The target is a 2Fe-2S ferredoxin-type domain-containing protein from Chlorobiales.

Target sequence: MRIEITVRYGNGKEKCVTIETENVTQRSLQDLALDEGVQIGGACGGIGLCTTCRVQVTRGAEHLPPLTRAEKEFLAQKLLNSQERLACQIAPQSDLSVVLDK

Starting nanobody, numbered sequentially along the chain: QVQLVESGGGLVQPGGSLRLSCAASGSISKFYFLGWYRQAPGEQRESVASMILSFLLHYADSVKGRFTISRDNAKNTVALQMNSLKPEDTAVYYCHAIRLEGGRDTEYWGQGTQVTVSS

Backbone model:
């Protein structure tokens, strides 16, 4: 599977990181990104109770697990929008493209 | 801009109690995340207790049943009641708060307050 991470900086600069793997993993997107030197949030320690690890999913959302209880509450409170997920709560199972705003 | 200032730390015997308080220089009602973290020497900082959206509570397994997080919006404080303290609870305790500002998470941290549990 191929995972694409686009990091947008507030100055208009972008960095694209591609992760290619032959195997499905139980590791979160947050952990996989960190292995490539991309920090995605982490204020709550990866337990899914804050939105600092938010990413916008631009491709592959249909293959992600259902929203967690916390993600549903954040959506209801408008702390997430319908295109966003918490990177620490998704373990990619197929091709995925995300955008991270820094 | 918000500043967080912890207080209430100190030296206590095992089995004792302490109440930590975190005073905010602005309204805490705007924060969707309020929490307490601790760091022992040589350890990574760890989450102790969190209050999300004013009602979702999370506690580290090591403190469940002993610690209680609470908030007072009128006083702009968040508190951590620590009962049945153990030597392994010895750490610097940090107040942590997160709110959404212009579509981005903004994190605030206090300076920390020392808690020492020793006989």
């Amino acid at each position: 599977m191929r995972i694409e991470i686009t990091v947008r900086y507030g100055n208009g600069k972008e960095k694209c990181v591609t992760i290619e793997t032959e195997n499905v993993t139980q590791r979160s997107l947050q952990d996989l990104a960190l292995d490539e030197g991309v920090q995605i949030g982490g204020a709550c320690g990866g337990i899914g109770l804050c939105t600092t690890c938010r990413v916008q999913v631009t491709r592959g959302a249909e293959h992600l697990p259902p929203l967690t209880r916390a993600e549903k509450e954040f959506l209801a409170q408008k702390l997430l929008n319908s295109q966003e997920r918490l990177a620490c709560q998704i373990a990619p199972q197929s091709d995925l493209s995300v955008v991270l705003d820094k | 801009q918000v500043q967080l200032v912890e207080s209430g730390g100190g030296l206590v015997q095992p089995g004792g109690s302490l109440r930590l308080s975190c005073a905010a220089s602005g309204s805490i009602s705007k924060f969707y995340f309020l929490g307490w973290y601790r760091q022992a020497p040589g350890e990574q900082r760890e989450s102790v207790a969190s209050m999300i959206l004013s009602f979702l509570l999370h506690y580290a397994d090591s403190v469940k049943g002993r610690f209680t997080i609470s908030r007072d919006n009128a006083k702009n404080t968040v508190a951590l009641q620590m009962n049945s303290l153990k030597p392994e609870d010895t750490a610097v305790y940090y107040c942590h708060a997160i709110r959404l500002e212009g579509g981005r998470d903004t994190e605030y941290w206090g300076q920390g307050t020392q808690v020492t549990v020793s006989s």

All structures and binding outcomes here are computed predictions, not measurements.

## Variant 1: positions 98, 100 and 105

When the binder's CDR3 took isoleucine 98 to valine, leucine 100 to asparagine and aspartate 105 to glycine, the predicted complex was weaker. Asp105 had hydrogen-bonded to the target's Thr51 and Thr52 and formed a salt bridge with its Arg54, while Ile98 and Leu100 lay against target Thr52 and Leu79. Glycine cannot replace that carboxylate, a plausible cost, though the variant could not be placed reliably. The starting design stayed.

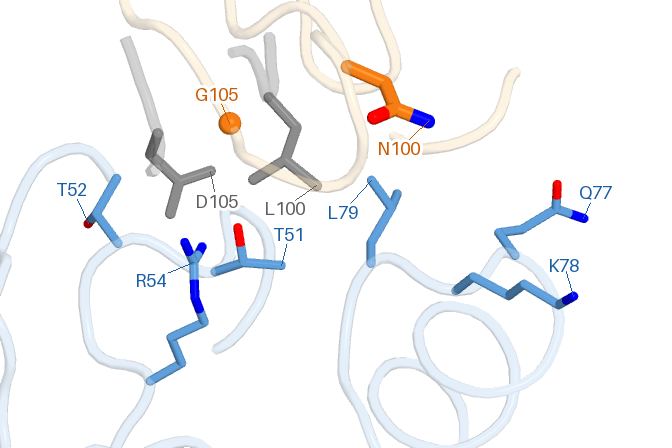
Aspartate 105 to glycine and leucine 100 to asparagine, with old side chains gray, new ones orange, and target residues including Thr51, Arg54 and Leu79 blue. These views use one predicted model apiece and draw its polar contacts as dashes; the text follows the consensus of the predictions, so the two can differ.

## Variant 2: positions 52, 53 and 100

As I read the prediction, isoleucine 52 to tyrosine, leucine 53 to isoleucine and leucine 100 to tryptophan were a loss for binding. In CDR2, Ile52 and Leu53 had both rested on target Phe74, and Leu100 had met target Leu79. The large aromatics may not have fitted, but no dependable model emerged to show it, and the mutations were dropped.

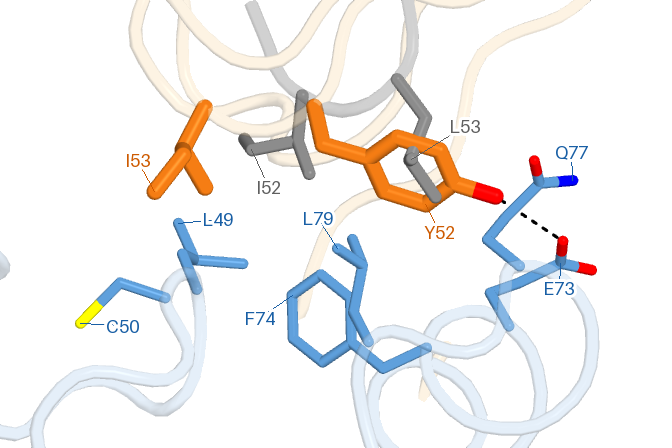
Isoleucine 52 to tyrosine and leucine 53 to isoleucine, near target Leu49, Glu73 and Phe74.

## Variant 3: positions 52, 55 and 58

Once CDR2 carried isoleucine 52 to threonine, phenylalanine 55 to glycine and histidine 58 to tyrosine, binding was expected to increase. Thr52 kept target Leu49, Tyr58 kept target Ile47, and Gly55 gave up the old ring's contact with Glu73 on the target's helix.

Packing around target Phe74 receded, but the binder's Ser54 gained a hydrogen bond to Glu73, and its Phe33 and Leu56 reached target Cys44 and Leu49, respectively. Perhaps a less bulky loop could offer the glutamate a more suitable, polar partner. This became the best design so far.

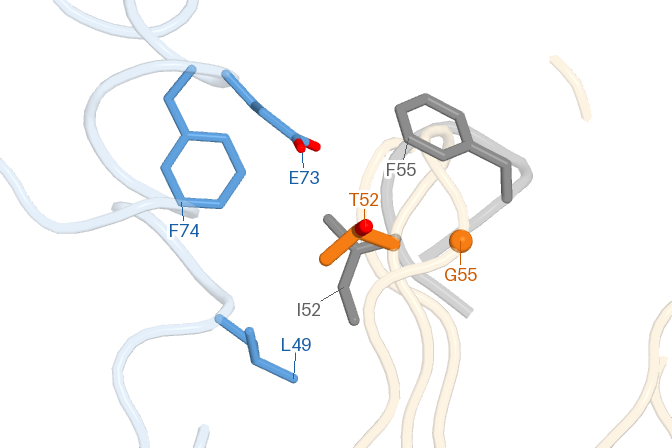
Isoleucine 52 to threonine and phenylalanine 55 to glycine, with target Leu49, Glu73 and Phe74.

## Variant 4: positions 53, 56 and 104

Think of leucine 53 to alanine, leucine 56 to tyrosine and arginine 104 to serine as a large downgrade to predicted binding. Leu53 had only grazed the target, but Leu56 had nestled among target Leu49, Arg69, Ala70 and Glu73, and Arg104 had hydrogen-bonded to the backbone of target Lys102. Crowding at 56 or lost reach at 104 could explain why no convincing complex formed. None was kept.

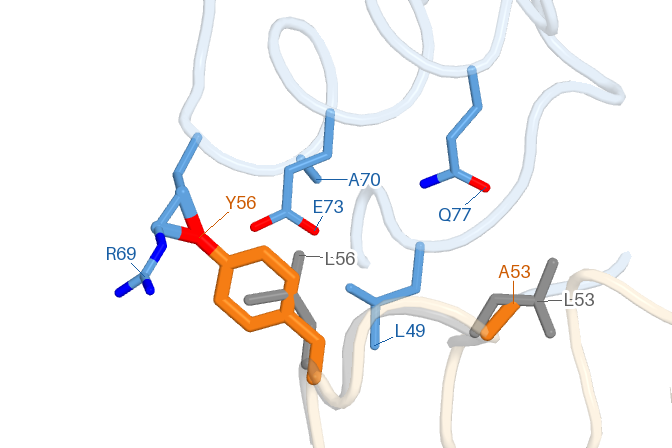
Leucine 56 to tyrosine and leucine 53 to alanine, beside target Arg69, Glu73 and Gln77.

## Variant 5: positions 50, 58 and 107

When serine 50 to arginine, tyrosine 58 to asparagine and glutamate 107 to tyrosine were introduced, the modelled complex was far weaker, and they were discarded. Ser50 had sat at the edge of target Ile47 and Leu49, with Tyr58 covering that isoleucine and Glu107 against target Ala43. The new geometry was uncertain, but I suspect this hydrophobic patch was ill suited to gaining a charged neighbour and losing an aromatic one.

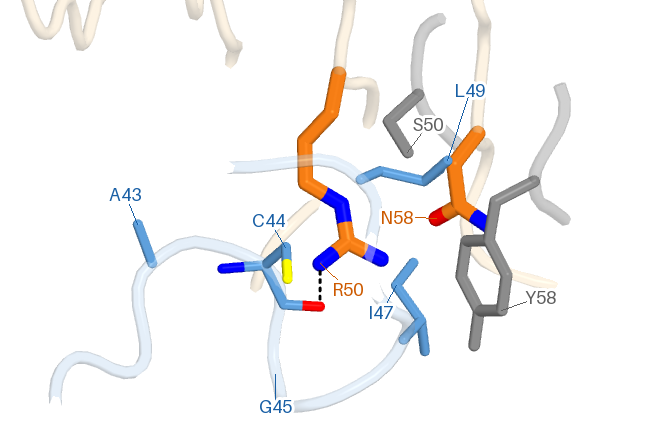
Serine 50 to arginine and tyrosine 58 to asparagine, near target Ile47 and Leu49.

## Variant 6: positions 32, 33 and 56

To my eye, tyrosine 32 to aspartate, phenylalanine 33 to tyrosine and leucine 56 to methionine were a heavy loss for predicted binding. In CDR1, Tyr32 had lain against target Cys50, Thr51 and Leu79 while hydrogen-bonding to that threonine's side chain and backbone. A short, charged aspartate is unlikely to do both jobs, although without a trustworthy structure I could not separate the mutations. All were left behind.

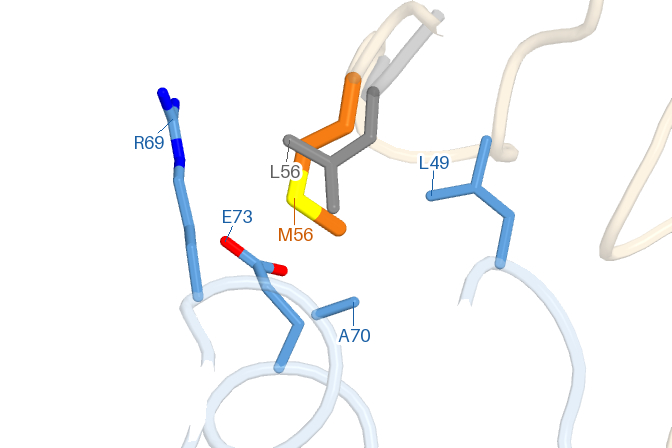
Leucine 56 to methionine, among target Leu49, Arg69, Ala70 and Glu73.

## Variant 7: positions 52, 98 and 100

With threonine 52 to valine, isoleucine 98 to phenylalanine and leucine 100 to asparagine in place, binding was expected to fall sharply. The old residues had touched target Leu49, Cys50 and Leu79, respectively, and the variant found no clear position. Phenylalanine may have been too bulky beside the cysteine, and asparagine a poor partner for the leucine. Variant 3 remained the best design so far.

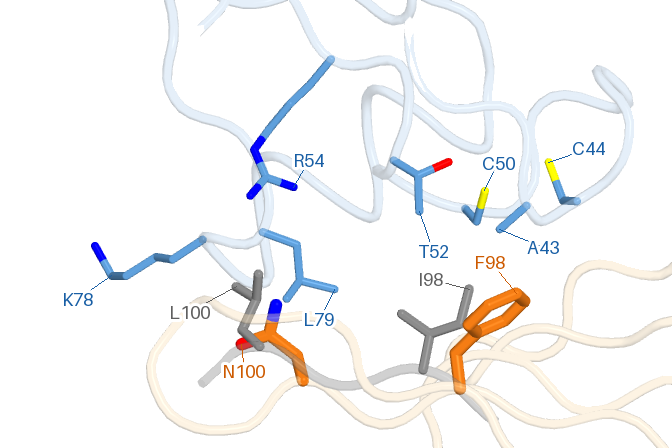
Isoleucine 98 to phenylalanine and leucine 100 to asparagine, with target Ala43, Cys50 and Leu79.

## Variant 8: positions 52, 58 and 96

Threonine 52 to leucine, tyrosine 58 to isoleucine and histidine 96 to tyrosine amounted to a steep downgrade in computed binding and were not retained. The original side chains had met the target's loop residues Leu49, Ile47 and Ala43, respectively. Reshaping them together may have spoiled the fit along that loop, but the model was too uncertain to say where.

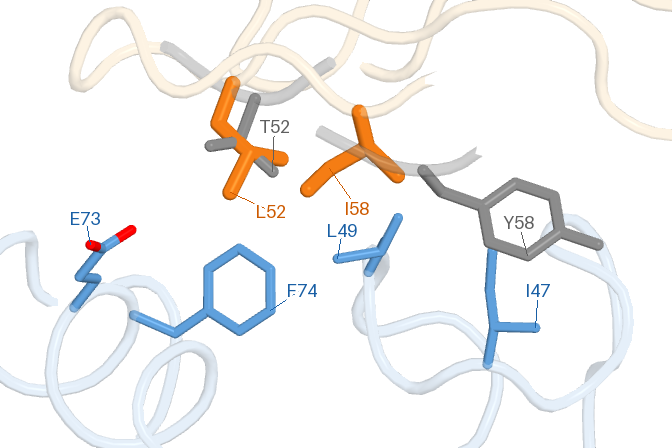
Threonine 52 to leucine and tyrosine 58 to isoleucine, near target Ile47, Leu49 and Phe74.

## Variant 9: positions 58, 104 and 105

When tyrosine 58 to leucine, arginine 104 to valine and aspartate 105 to glycine went in, the predicted complex was much weaker. Gone were the ring on target Ile47 and the CDR3 side chains that bonded to target Thr51, Thr52, Arg54 and Lys102. As in variant 1, removing Asp105 coincided with an unreliable placement, which suggests an anchoring role without isolating it. Variant 3 stood.

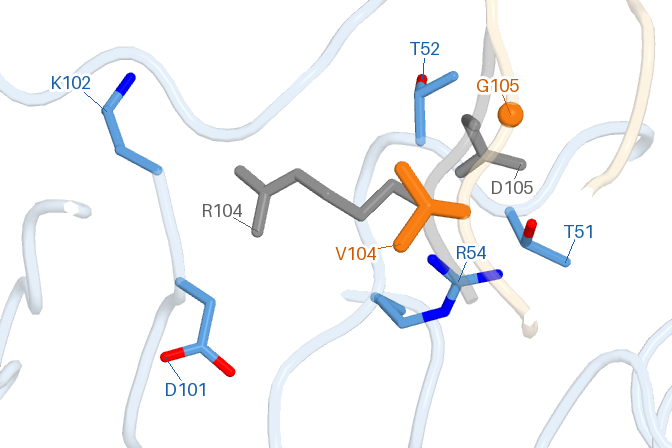
Aspartate 105 to glycine and arginine 104 to valine, overlaid on the earlier design's pose near target Thr51, Arg54 and Lys102.

## Variant 10: positions 32, 56 and 57

The way I see it, tyrosine 32 to leucine, leucine 56 to glutamine and leucine 57 to isoleucine were a major predicted loss for binding. Leucine lacks the hydroxyl that Tyr32 offered target Thr51, and glutamine put an amide where Leu56 had packed against the target's helix. Either seems a likelier cause than the peripheral position 57, though no firm structure confirmed this. The set was dropped.

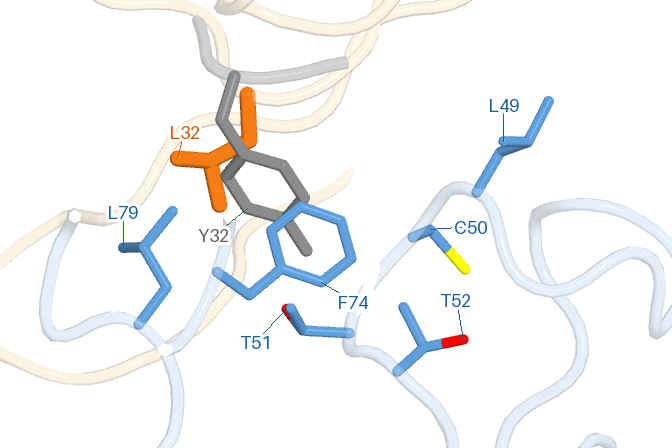
Tyrosine 32 to leucine, beside target Cys50, Thr51, Phe74 and Leu79.

## Variant 11: positions 33, 58 and 98

Once the binder carried phenylalanine 33 to leucine, tyrosine 58 to phenylalanine and isoleucine 98 to methionine, binding was expected to stay about level. Leu33 held target Leu49 but lost Cys44 and Cys50, while Met98 spanned target Ala43 and Cys50. Phe58 still covered target Ile47, hinting that the ring mattered more than the hydroxyl.

Elsewhere, the binder's Thr52 and Leu53 gained hydrogen bonds to target Glu73, while its Leu56 and His96 lost some packing. The changes apparently cancelled, and variant 3 was retained.

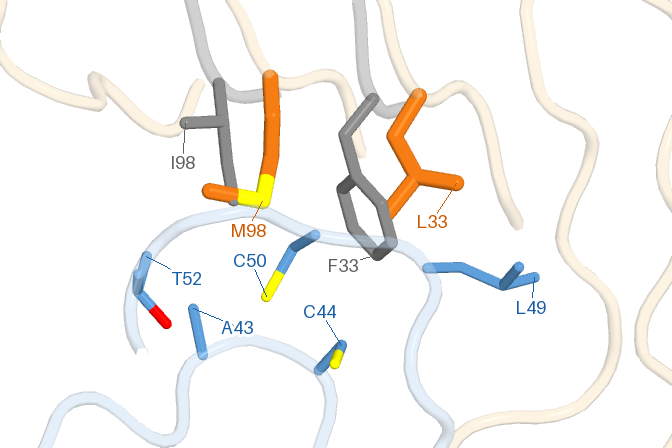
Isoleucine 98 to methionine and phenylalanine 33 to leucine, with target Ala43, Cys44, Leu49 and Cys50.

## Variant 12: positions 57, 99 and 100

Think of leucine 57 to threonine, arginine 99 to serine and leucine 100 to arginine as a large upgrade to predicted binding. Position 57 still only brushed target Leu49, and 99 made no lasting contact before or after. Arg100 preserved the packing on target Leu79 and added hydrogen bonds to that residue's backbone and to target Thr51. The binder's Gly103 backbone also bonded to target Arg54, and its Tyr32 regained target Phe74.

Arginine's aliphatic stem and polar tip seem suited to this mixed surface, despite the like charge of target Arg54 nearby, though its contribution was not isolated. This became the best design so far.

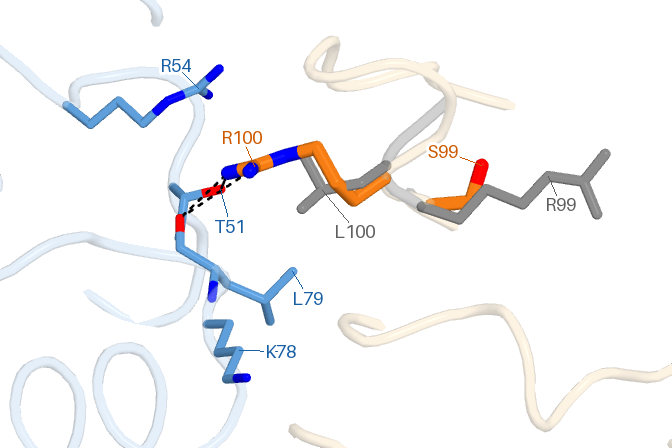
Leucine 100 to arginine and arginine 99 to serine, with target Thr51, Arg54 and Leu79.

## Variant 13: positions 56, 100 and 103

When leucine 56 to tryptophan, arginine 100 to isoleucine and glycine 103 to glutamine were introduced, the computed complex was far weaker, with no well-defined arrangement. Isoleucine could not supply Arg100's hydrogen bonds. Tryptophan may also have crowded the target's helix, and glutamine may have disturbed the backbone shape that let Gly103 reach target Arg54. Variant 12 stayed.

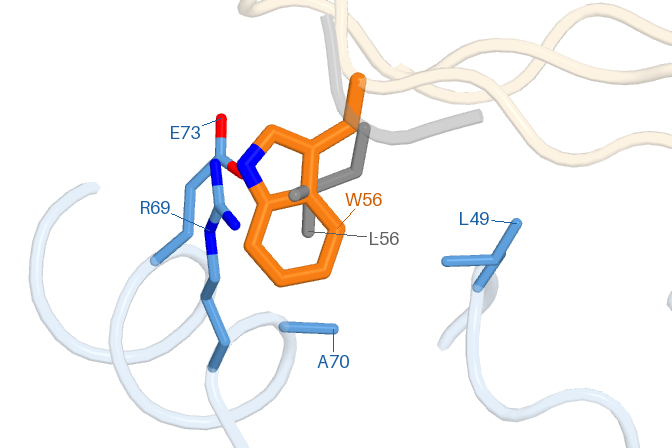
Leucine 56 to tryptophan, beside target Leu49, Arg69, Ala70 and Glu73.

## Variant 14: positions 52, 56 and 58

I read threonine 52 to leucine, leucine 56 to arginine and tyrosine 58 to histidine as a large loss for modelled binding. Arg56 formed a salt bridge with target Glu73, but approached the target's positive Arg69 and let go of its Leu49 and Ala70. The binder's Phe33 also lost target Cys50. Yet Leu52 added target Phe74 and His58 added target Leu49, so the contacts only partly explained the drop. Nothing was carried forward.

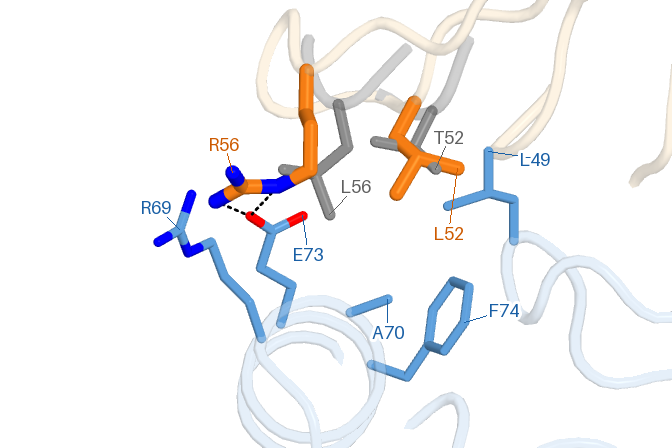
Leucine 56 to arginine and threonine 52 to leucine, near target Leu49, Arg69, Glu73 and Phe74.

## Variant 15: positions 33, 54 and 56

With phenylalanine 33 to tyrosine, serine 54 to asparagine and leucine 56 to isoleucine, binding was expected to increase. Tyr33 kept the ring's contacts with target Cys44, Leu49 and Cys50, while Ile56 narrowed its reach to target Arg69 and Ala70. Asn54 lay against target Glu73 and hydrogen-bonded to it through its own backbone, joined by the binder's Thr52 and Leu53 backbone.

I infer that CDR2 now cradled the carboxylate better. Tyr33's presence here also argues against blaming it alone for variant 6. This became the best design so far.

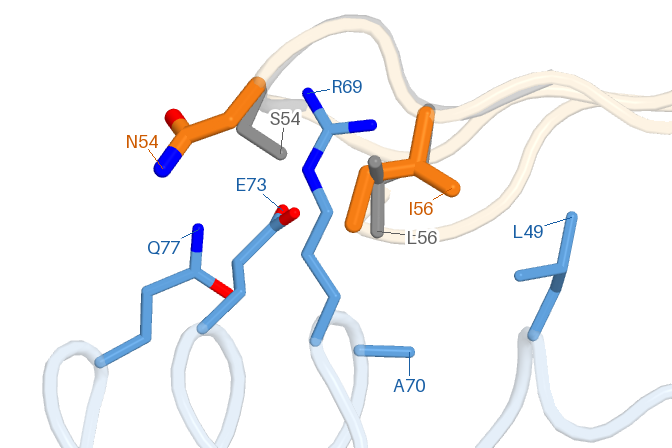
Leucine 56 to isoleucine and serine 54 to asparagine, with target Arg69, Ala70 and Glu73.

## Variant 16: positions 33, 103 and 105

Tyrosine 33 to methionine, glycine 103 to tyrosine and aspartate 105 to glutamine came out as a severe downgrade to predicted binding. The ring over target Cys44, Leu49 and Cys50 was gone, as was the charge that paired with target Arg54, and tyrosine may have constrained the backbone at 103. No reliable complex distinguished these possibilities, and variant 15 stood.

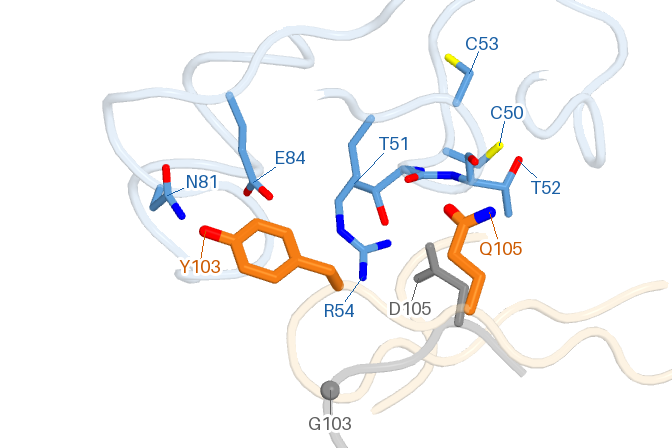
Glycine 103 to tyrosine and aspartate 105 to glutamine, overlaid on the earlier design's pose near target Thr51, Thr52 and Arg54.

## Variant 17: positions 57, 58 and 100

When threonine 57 to isoleucine, tyrosine 58 to histidine and arginine 100 to tyrosine were introduced, the predicted complex was far weaker. Ile57 remained marginal, and His58 touched target Ile47 and Leu49. Tyr100 leaned on target Arg54 and Leu79 but made none of the arginine's hydrogen bonds. Backbone bonds from the binder's Leu53 to target Glu73 and from its Gly103 to target Arg54 also disappeared. Packing apparently could not replace these polar links, although His58 may have contributed. The mutations were discarded.

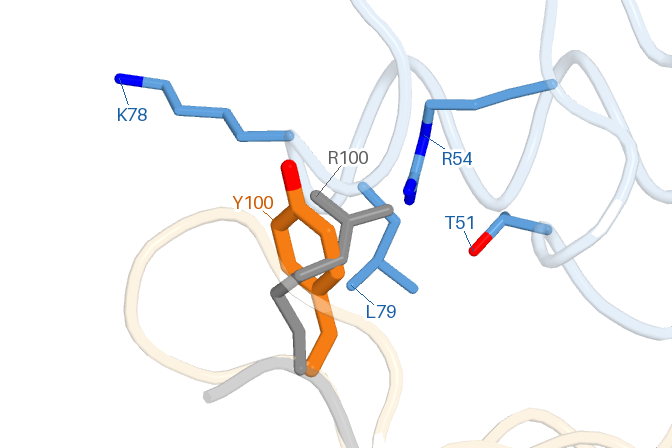
Arginine 100 to tyrosine, beside target Thr51, Arg54 and Leu79.

## What the predictions favor

The best design overall was variant 15, which included the mutations of variants 3 and 12. Its interface was confidently modelled, and it was predicted to bind far better than the start.

Final sequence: QVQLVESGGGLVQPGGSLRLSCAASGSISKFYYLGWYRQAPGEQRESVASMTLNGITYYADSVKGRFTISRDNAKNTVALQMNSLKPEDTAVYYCHAISREGGRDTEYWGQGTQVTVSS

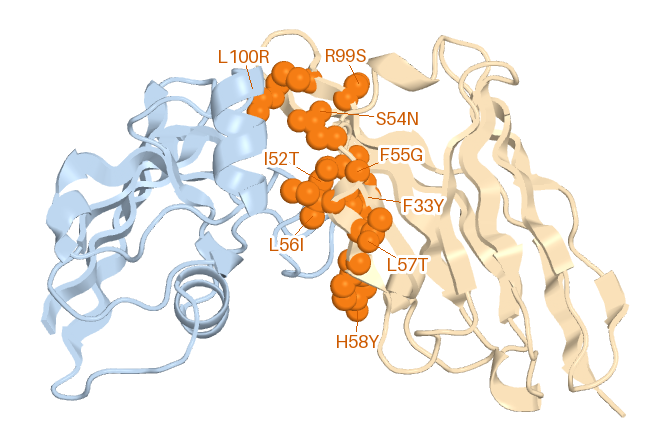
The final complex, with the target pale blue, the binder pale orange and side chains that differ from the start as orange spheres.

Because mutations always came in groups, preferences at single positions are inferences. Around target Thr51, Arg54 and Leu79, the predictions favor side chains that both pack and hydrogen-bond: the binder's Tyr32, Arg100 and acidic Asp105, supported by glycine at 103. Over the target's loop from Ala43 to Cys50, they favor aromatic rings at binder positions 33 and 58 and an aliphatic residue at 98, though Leu33, Phe58 and Met98 were tolerated together. Against the target's helix, they favor a compact CDR2, with Thr52, Asn54 and Gly55 in a loop that hydrogen-bonds to target Glu73, and leucine or isoleucine at 56.

They disfavor replacing the binder's Tyr32 or Asp105, putting aromatic or polar residues at 56, using histidine or a nonaromatic residue at 58, and trading Arg100 for a side chain that only packs.